Student: The target is a DUF3006 domain-containing protein from Clostridia, possibly just one domain of it: MKYIIDRLEEGLAICETELRKRISVPVSHLPKEVKEGDVLREEEGRFFLDSEETDKRRREMKKKLMDLFE

The starting nanobody, numbered sequentially along its chain, is: QVQLVESGGGSVQAGGSLRLSCAASGNFSSIAAMGWFRQAPGKEREGVAALNVRVGIYYYADSVKGRFTVSLDNAKNTVYLQMNSLKPEDTALYYCAAVERGGDYYGDYRGKFKYWGQGTQVTVSA

Predicted starting complex, target first:
Amino acid sequence: MKYIIDRLEEGLAICETELRKRISVPVSHLPKEVKEGDVLREEEGRFFLDSEETDKRRREMKKKLMDLFE
Amino acid sequence: QVQLVESGGGSVQAGGSLRLSCAASGNFSSIAAMGWFRQAPGKEREGVAALNVRVGIYYYADSVKGRFTVSLDNAKNTVYLQMNSLKPEDTALYYCAAVERGGDYYGDYRGKFKYWGQGTQVTVSA
């Protein structure tokens, strides 16, 4: 399942699932240097940074934002 | 429903600075992005700057890059436009605008800018 980091608060990552549910994940259980907007993939209870999907989504959302002006 | 109220407009000499504010009230959780447009007399309205309200994704028109900064105060549901190194060409009526969330993804946008403020005048004299 994919999770998107919505914000980071005092050792917790507040994430949104694909079903719009919010969960809290301890930052200590996450890859180093995660930030808001990063996409995580969970496999067997472990979280991994999905850098490719993170980059893709950020590019898509920036393009969509730019398109709002045209 | 979301209502937008701009403030901070005024007159300043070229080279000066102003900070515009846009306070959003109502259902802010329904908003995916907020931004600023401007319209000078006799010209078409143009986009100035915008941000995604959830993540660090920003847009700036080429004419303002390096001079203007858009930011968000989540506690106050308020977007700011810091305008530095102002030029007479920046003289315009500045509007705050917002677009609704569209999908299941963070920051997905529903259509076009739907909510608009009344505008705040910025005048830059030579």
């Amino acid at each position: 399942m994919k999770y998107i980091i919505d914000r980071l608060e005092e050792g917790l990552a507040i994430c949104e699932t694909e079903l719009r549910k919010r969960i809290s994940v301890p930052v200590s259980h996450l890859p180093k240097e995660v930030k808001e907007g990063d996409v995580l993939r969970e496999e067997e209870g472990r979280f991994f940074l999905d850098s490719e999907e993170t980059d893709k989504r950020r590019r898509e959302m920036k393009k969509k934002l730019m398109d709002l002006f045209e | 429903q979301v209502q937008l109220v701009e403030s901070g407009g005024g007159s300043v000499q070229a080279g000066g600075s102003l900070r515009l504010s846009c306070a959003a009230s109502g259902n802010f959780s329904s908003i995916a992005a907020m931004g600023w447009f401007r319209q000078a007399p006799g010209k078409e309205r143009e986009g100035v700057a915008a941000l995604n309200v959830r993540v660090g994704i920003y847009y700036y028109a080429d004419s303002v890059k390096g001079r203007f900064t858009v930011s968000l105060d989540n506690a106050k549901n308020t977007v700011y436009l810091q305008m530095n190194s102002l030029k007479p060409e920046d003289t315009a009526l500045y509007y705050c605008a917002a677009v609704e969330r569209g999908g299941d993804y963070y920051g997905d946008y529903r259509g076009k800018f739907k909510y608009w403020g009344q505008g705040t005048q910025v005048t830059v004299s030579a």

Where does it sit?

Tutor: Mainly against the target's helical stretch from R57 to F69, where M61, L65, M66, L68 and F69 offer a nonpolar surface to CDR2, CDR3 and framework F37. All structures and binding effects here are predicted from modelled interfaces, not measured.

Student: Trial 1 changes N to D at position 52, Y to D at 105 and Y to F at 106. What happens?

Tutor: It is predicted to bind better and becomes the current lead. In CDR3, D105 trades packing on target R57 for a salt bridge with R20, despite nearby E16. F106 loses a hydrogen bond to target G37's backbone but packs more widely, including on I4 and M61. CDR2's D52 makes little contact. The edits share the credit.

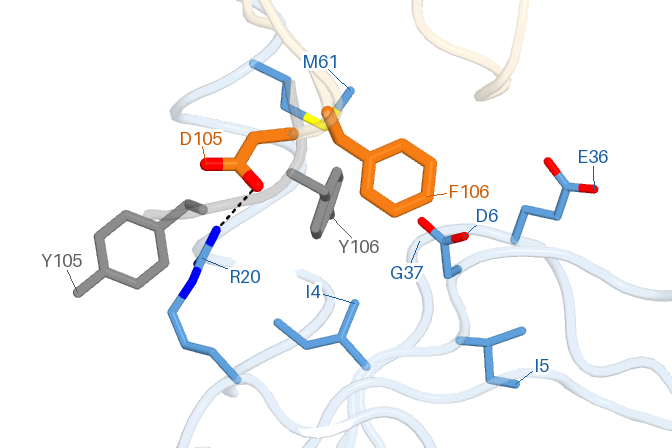
Y to F at 106 and Y to D at 105 near target I4, R20 and M61, with old side chains gray, new ones orange and target residues blue. Only one of the repeated predictions is pictured each time, with dashes for its possible hydrogen bonds; the text counts only contacts that most of the models share.

Student: Trial 2 makes D to S at position 104 and F to V at 113.

Tutor: This scores above the current lead and replaces it. Binder S104 leaves target D6, perhaps easing repulsion. V113 only grazes target L68 and F69, where phenylalanine packed, but binder V99 now reaches F69.

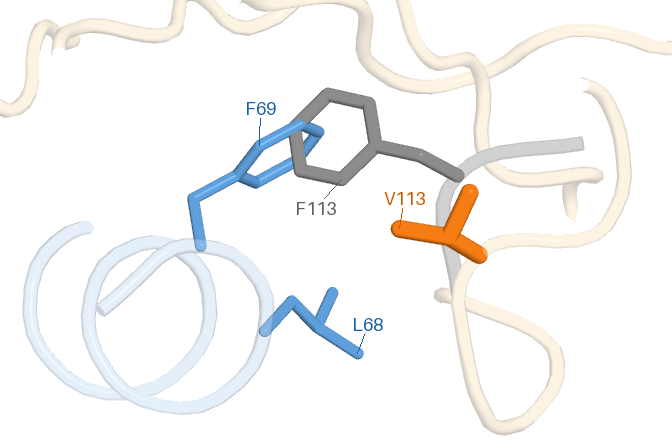
F to V at 113 beside target L68 and F69.

Student: What about trial 3, Y to M at position 58 and Y to F at 109?

Tutor: It scores far below the current lead, with no reliable pose. Binder Y109 packed on target K64, L65 and L68, while Y58 was peripheral. Phenylalanine keeps the ring, so contacts offer no clear explanation.

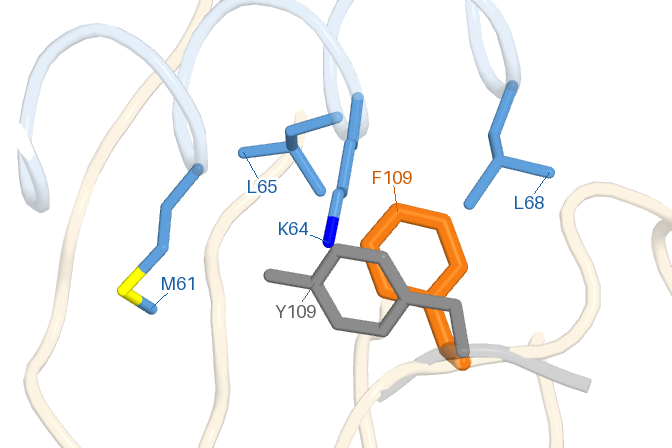
Y to F at 109, laid onto the earlier pose, near target M61, K64, L65 and L68.

Student: Trial 4 is G to W at position 111.

Tutor: Predicted binding is worse. Glycine hardly met target L68, whereas tryptophan covers M61, K64, L65 and L68. But the pose shifts and CDR2 loses packing on M61, suggesting that the bulk displaces existing contacts.

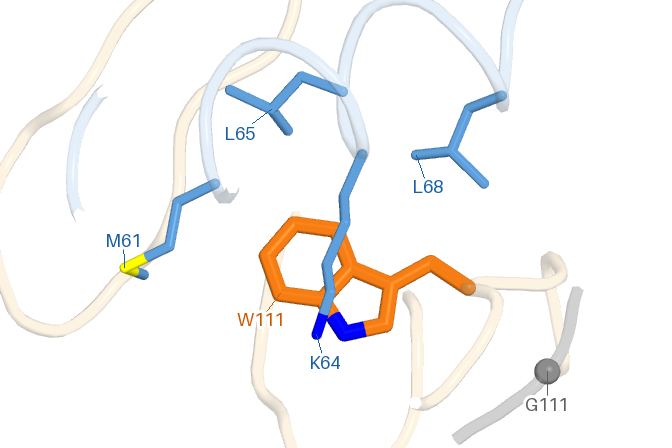
G to W at 111, with the old binder laid onto the new pose, near target M61, K64, L65 and L68.

Student: And trial 5, V to I at position 55?

Tutor: The variant scores below the current lead. This CDR2 residue keeps target M61 and adds G37, but binder F106 loses E36 and G37, and binder R54 loses its hydrogen bond to D6's backbone. The extra carbon may crowd its neighbours.

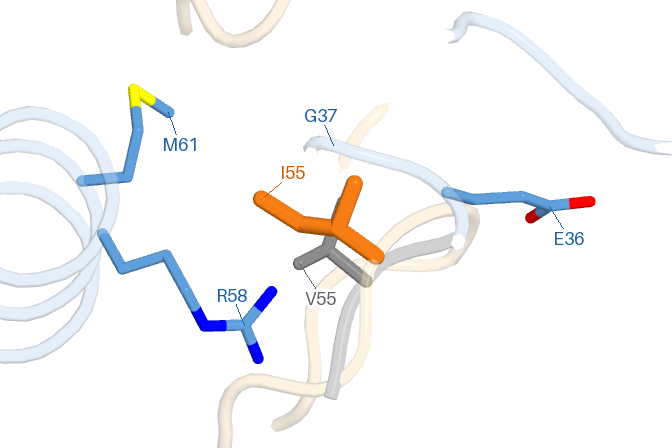
V to I at 55 near target G37 and M61.

Student: Trial 6 pairs V to A at position 99 with V to F at 113.

Tutor: The pair is predicted to bind far worse. The restored binder F113 packs on target L68 and F69, while the shorter A99 loses F69. With trial 2, this suggests that valine at both positions suits this patch better.

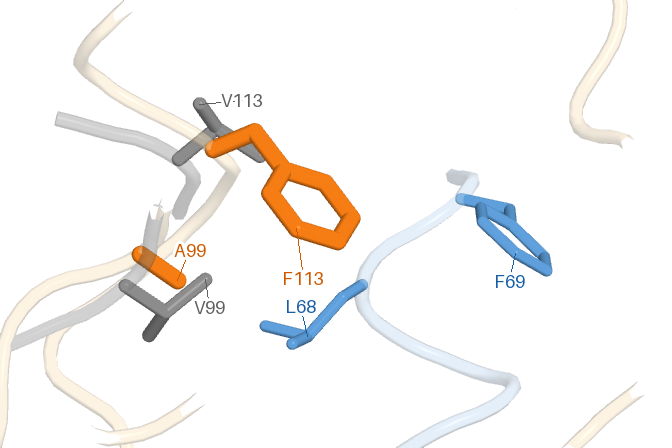
V to A at 99 and V to F at 113 beside target L68 and F69.

Student: Trial 7 tries A to E at position 33, I to V at 57 and Y to N at 58.

Tutor: It falls far below the current lead and has no dependable pose. CDR1's A33 packed on target F69, an awkward neighbour for a charge, and binder I57 lay against R58, M61 and K62. Disturbing either could matter.

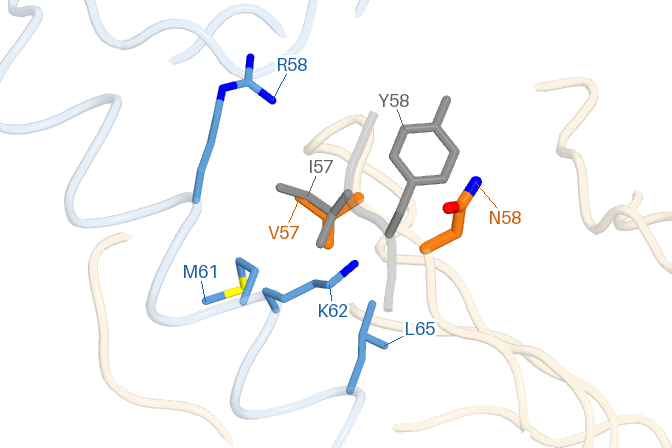
I to V at 57 and Y to N at 58 near target R58, M61, K62 and L65.

Student: How does trial 8 fare, with M to W at position 34, L to V at 51 and Y to F at 109?

Tutor: Far worse in predicted binding, with the pose uncertain. Binder M34 and L51 scarcely reached the target, but such positions usually support the nanobody's core. F109 recurs from trial 3, again with other edits, so its role stays unresolved.

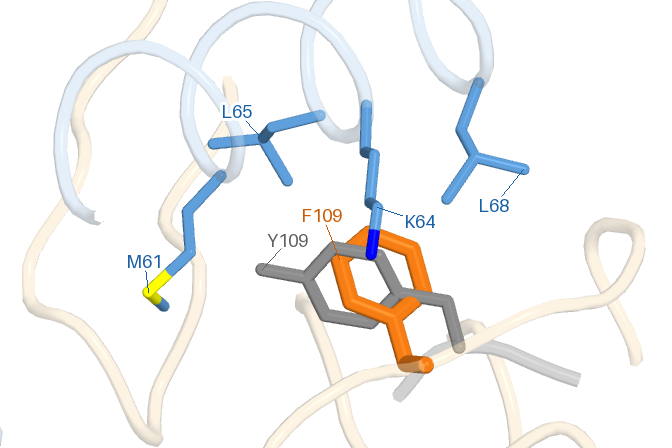
Y to F at 109, laid onto the earlier pose, beside target M61, K64, L65 and L68.

Student: Trial 9 has M to L at position 34, V to Y at 99 and F to R at 106.

Tutor: This scores far below the current lead, without a credible pose. Arginine puts a charge where binder F106 packed on target I4 and M61, and tyrosine may be too large for V99's place against L68 and F69.

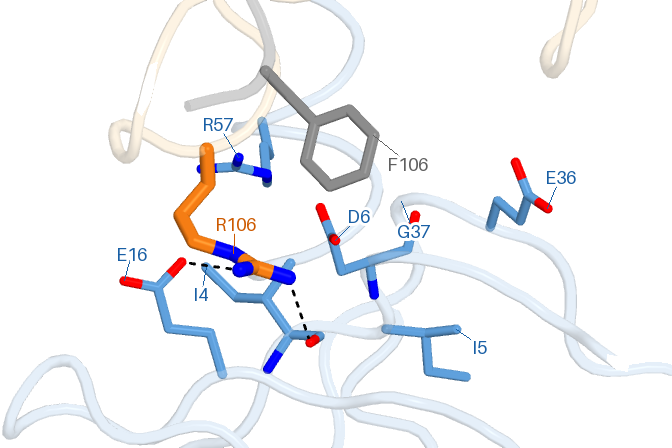
F to R at 106 near target I4, D6, E36 and G37.

Student: Trial 10 makes S to D at position 104, F to Y at 106 and G to E at 111.

Tutor: It is predicted to bind worse. Binder Y106 keeps the ring's packing and adds hydrogen bonds to target I5 and D6, while D104 and E111 gain nothing. Contacts don't explain the drop; shedding water from the added polar groups may be costly.

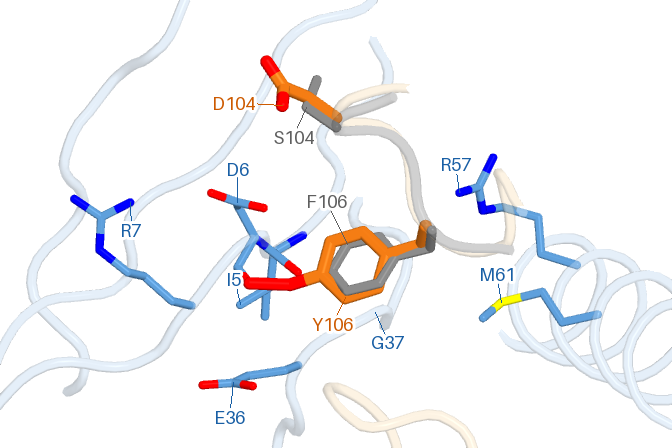
F to Y at 106 and S to D at 104 near target I5, D6 and G37.

Student: What of trial 11, D to Y at position 105 and V to N at 113?

Tutor: The result scores far below the current lead. Binder Y105 packs on target I4, D6 and M61 but forfeits the R20 salt bridge, and polar N113 leaves L68 and F69. The pose shifts, pulling binder Y59 off L65 and F69.

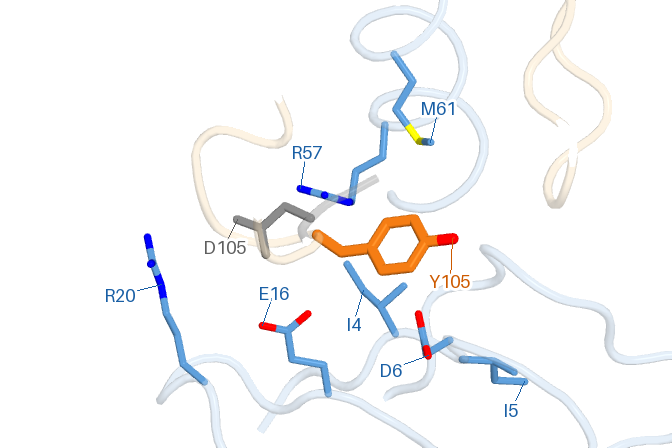
D to Y at 105 near target I4, D6, R20 and M61.

Student: Trial 12 is D to P at position 108.

Tutor: Predicted binding is better, making this the current lead. Aspartate had no lasting contact, whereas proline packs on target M61 and may stiffen CDR3. Binder D105 loses its R20 salt bridge, but S104 now hydrogen-bonds to target E16 and R20, and binder R54 pairs with E36.

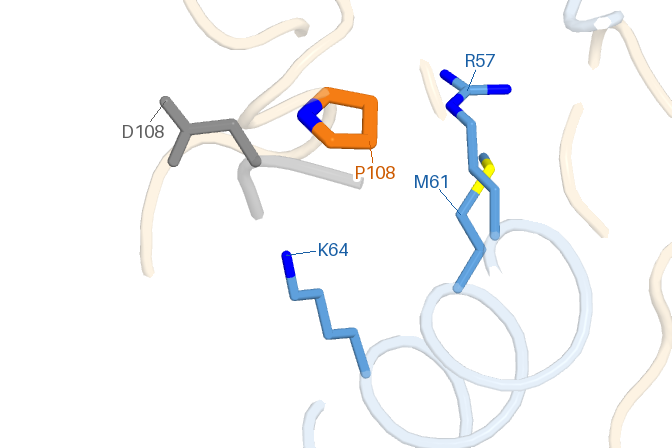
D to P at 108 near target R57, M61 and K64.

Student: Trial 13 combines A to K at position 50, F to L at 106 and Y to N at 109.

Tutor: It is predicted to bind far worse, and no convincing pose emerges. Lysine brings bulk and charge where binder A50 met target L65 and F69. Two rings also go: binder Y109 from the helix, and F106 from its current seat on target K2, I4 and E16 to E18.

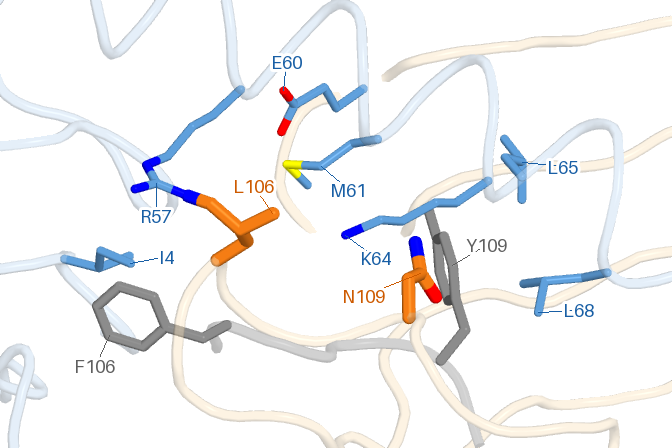
F to L at 106 and Y to N at 109 near target I4, K64 and L68.

Student: And trial 14, G to D at position 56 and G to Y at 111?

Tutor: That scores far below the current lead. Binder position 56 still just brushes target R58. Y111 adds packing on target K64 and L65, but binder V99 loses F69 and R54 loses its E36 salt bridge. Bulk at 111 again seems disruptive.

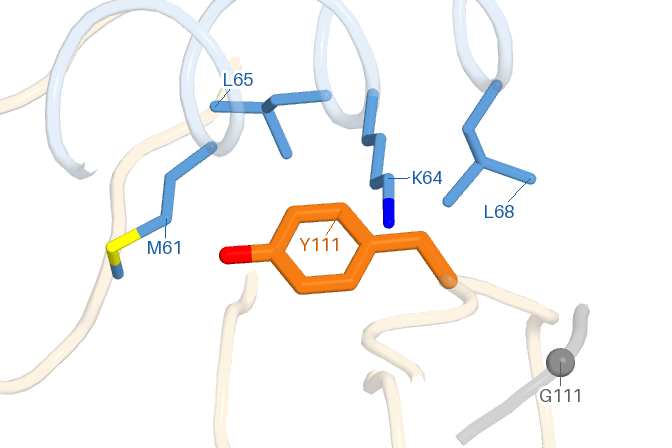
G to Y at 111, with the old binder laid onto the new pose, near target K64 and L65.

Student: Trial 15 changes R to H at position 54, I to V at 57 and D to Y at 105.

Tutor: Predicted binding is far worse. Binder V57 keeps isoleucine's partners, and Y105 keeps backbone hydrogen bonds to target E16 and R57. Shorter, mostly neutral H54 loses arginine's bonds to target D6 and E36, a plausible cause.

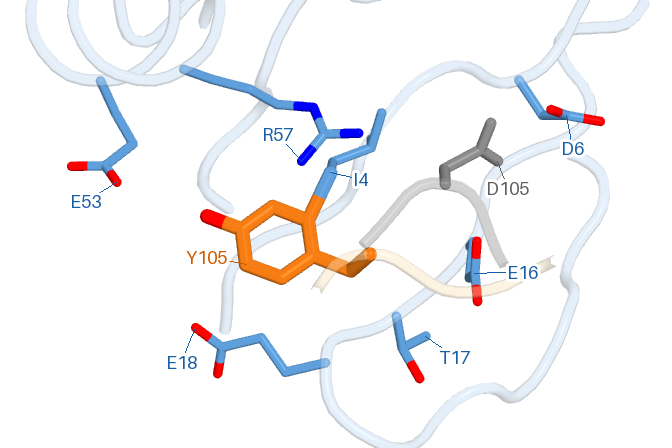
D to Y at 105 near target I4, E16, E53 and R57.

Student: Trial 16 brings G to D at position 56, G to P at 103 and G to D at 107.

Tutor: It scores above the current lead and takes over. Binder P103 gains a backbone hydrogen bond to target R20, while D56 only skims R58 and D107 has no consistent partner. Replacing flexible glycines may steady the loops. D56's presence here also makes Y111 the likelier problem in trial 14.

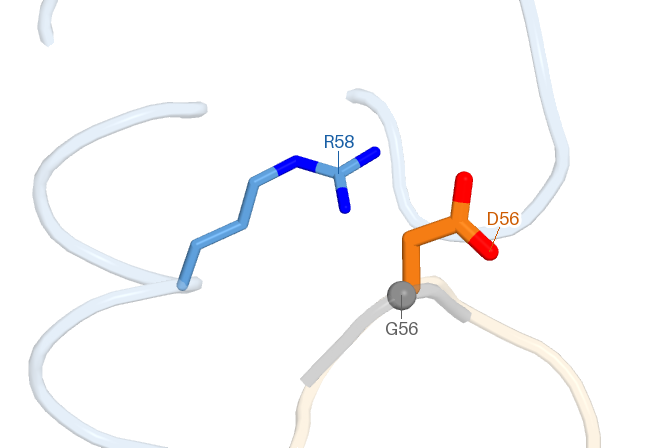
G to D at 56 beside target R58.

Student: Trial 17 makes D to N at position 52 and S to R at 104.

Tutor: The design is predicted to bind worse. Binder N52 remains marginal to the interface. Serine rested on target R20; arginine adds a salt bridge with E16 but puts a like charge beside R20, possibly cancelling the benefit.

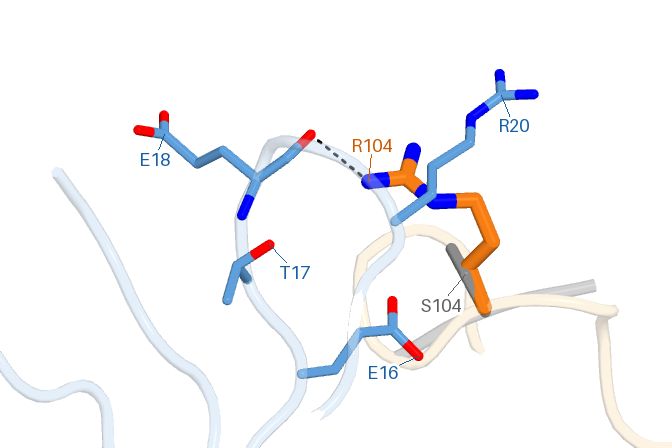
S to R at 104 near target E16, E18 and R20.

Student: What does trial 18 do, with Y to A at position 109?

Tutor: It scores below the current lead. Tyrosine covered target M61, K64, L65 and L68, whereas alanine only grazes K64, so lost packing is the likely cost. The pose survives without the hydroxyl, so its absence alone hardly explains trials 3 and 8.

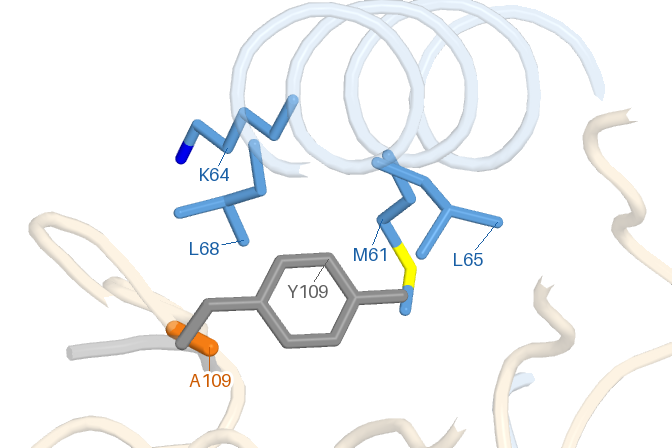
Y to A at 109 beside target M61, K64, L65 and L68.

Student: And trial 19, D to G at position 52?

Tutor: Predicted binding is worse, though neither residue makes much contact. Binder A33 loses target F69 and binder Y109 loses L65, so aspartate may help indirectly by shaping CDR2.

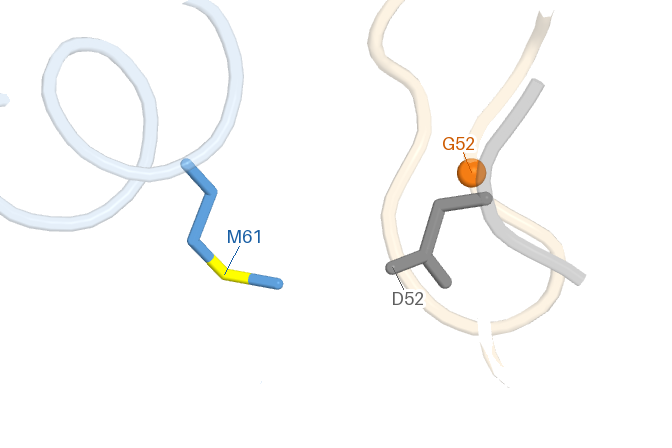
D to G at 52 near target M61.

Student: Which design is best overall?

Tutor: Trial 16's, which carries the edits of trials 1, 2, 12 and 16. It has a confidently modelled interface and is predicted to bind far better than the start: QVQLVESGGGSVQAGGSLRLSCAASGNFSSIAAMGWFRQAPGKEREGVAALDVRVDIYYYADSVKGRFTVSLDNAKNTVYLQMNSLKPEDTALYYCAAVERGPSDFDPYRGKVKYWGQGTQVTVSA

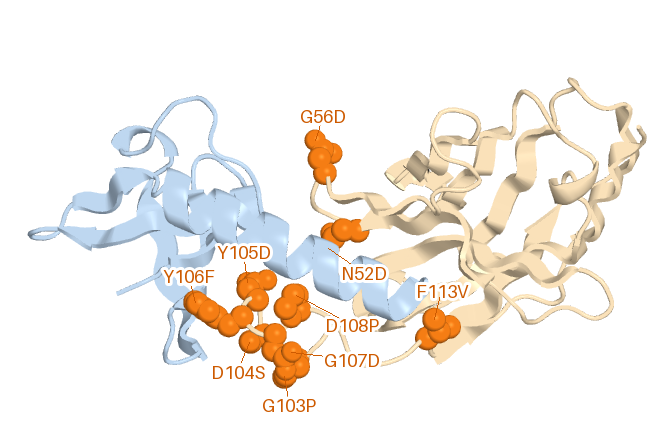
The final complex, with the target pale blue, the binder pale orange and side chains that differ from the start as orange spheres.

Student: What does this target want from a binder?

Tutor: The predictions favor close nonpolar packing along its helix: small binder A33 and A50 at target F69, V99 at L68 and F69, I57 and P108 at M61, and the rings of Y59 and Y109 over L65 and its neighbours. At the target's strands, they favor binder F106 against I4, R54 and R101 pairing with D6, P103 and a small S104 beside R20, and D105 making backbone hydrogen bonds to E16 and R57.

They disfavor bulk at binder positions 55 and 111, glycine at 52 and alanine at 109. Less certainly, since those edits come in groups, they disfavor a ring at 113 and charges against target L65 and F69. Added contacts seem to help only when the existing packing stays largely intact.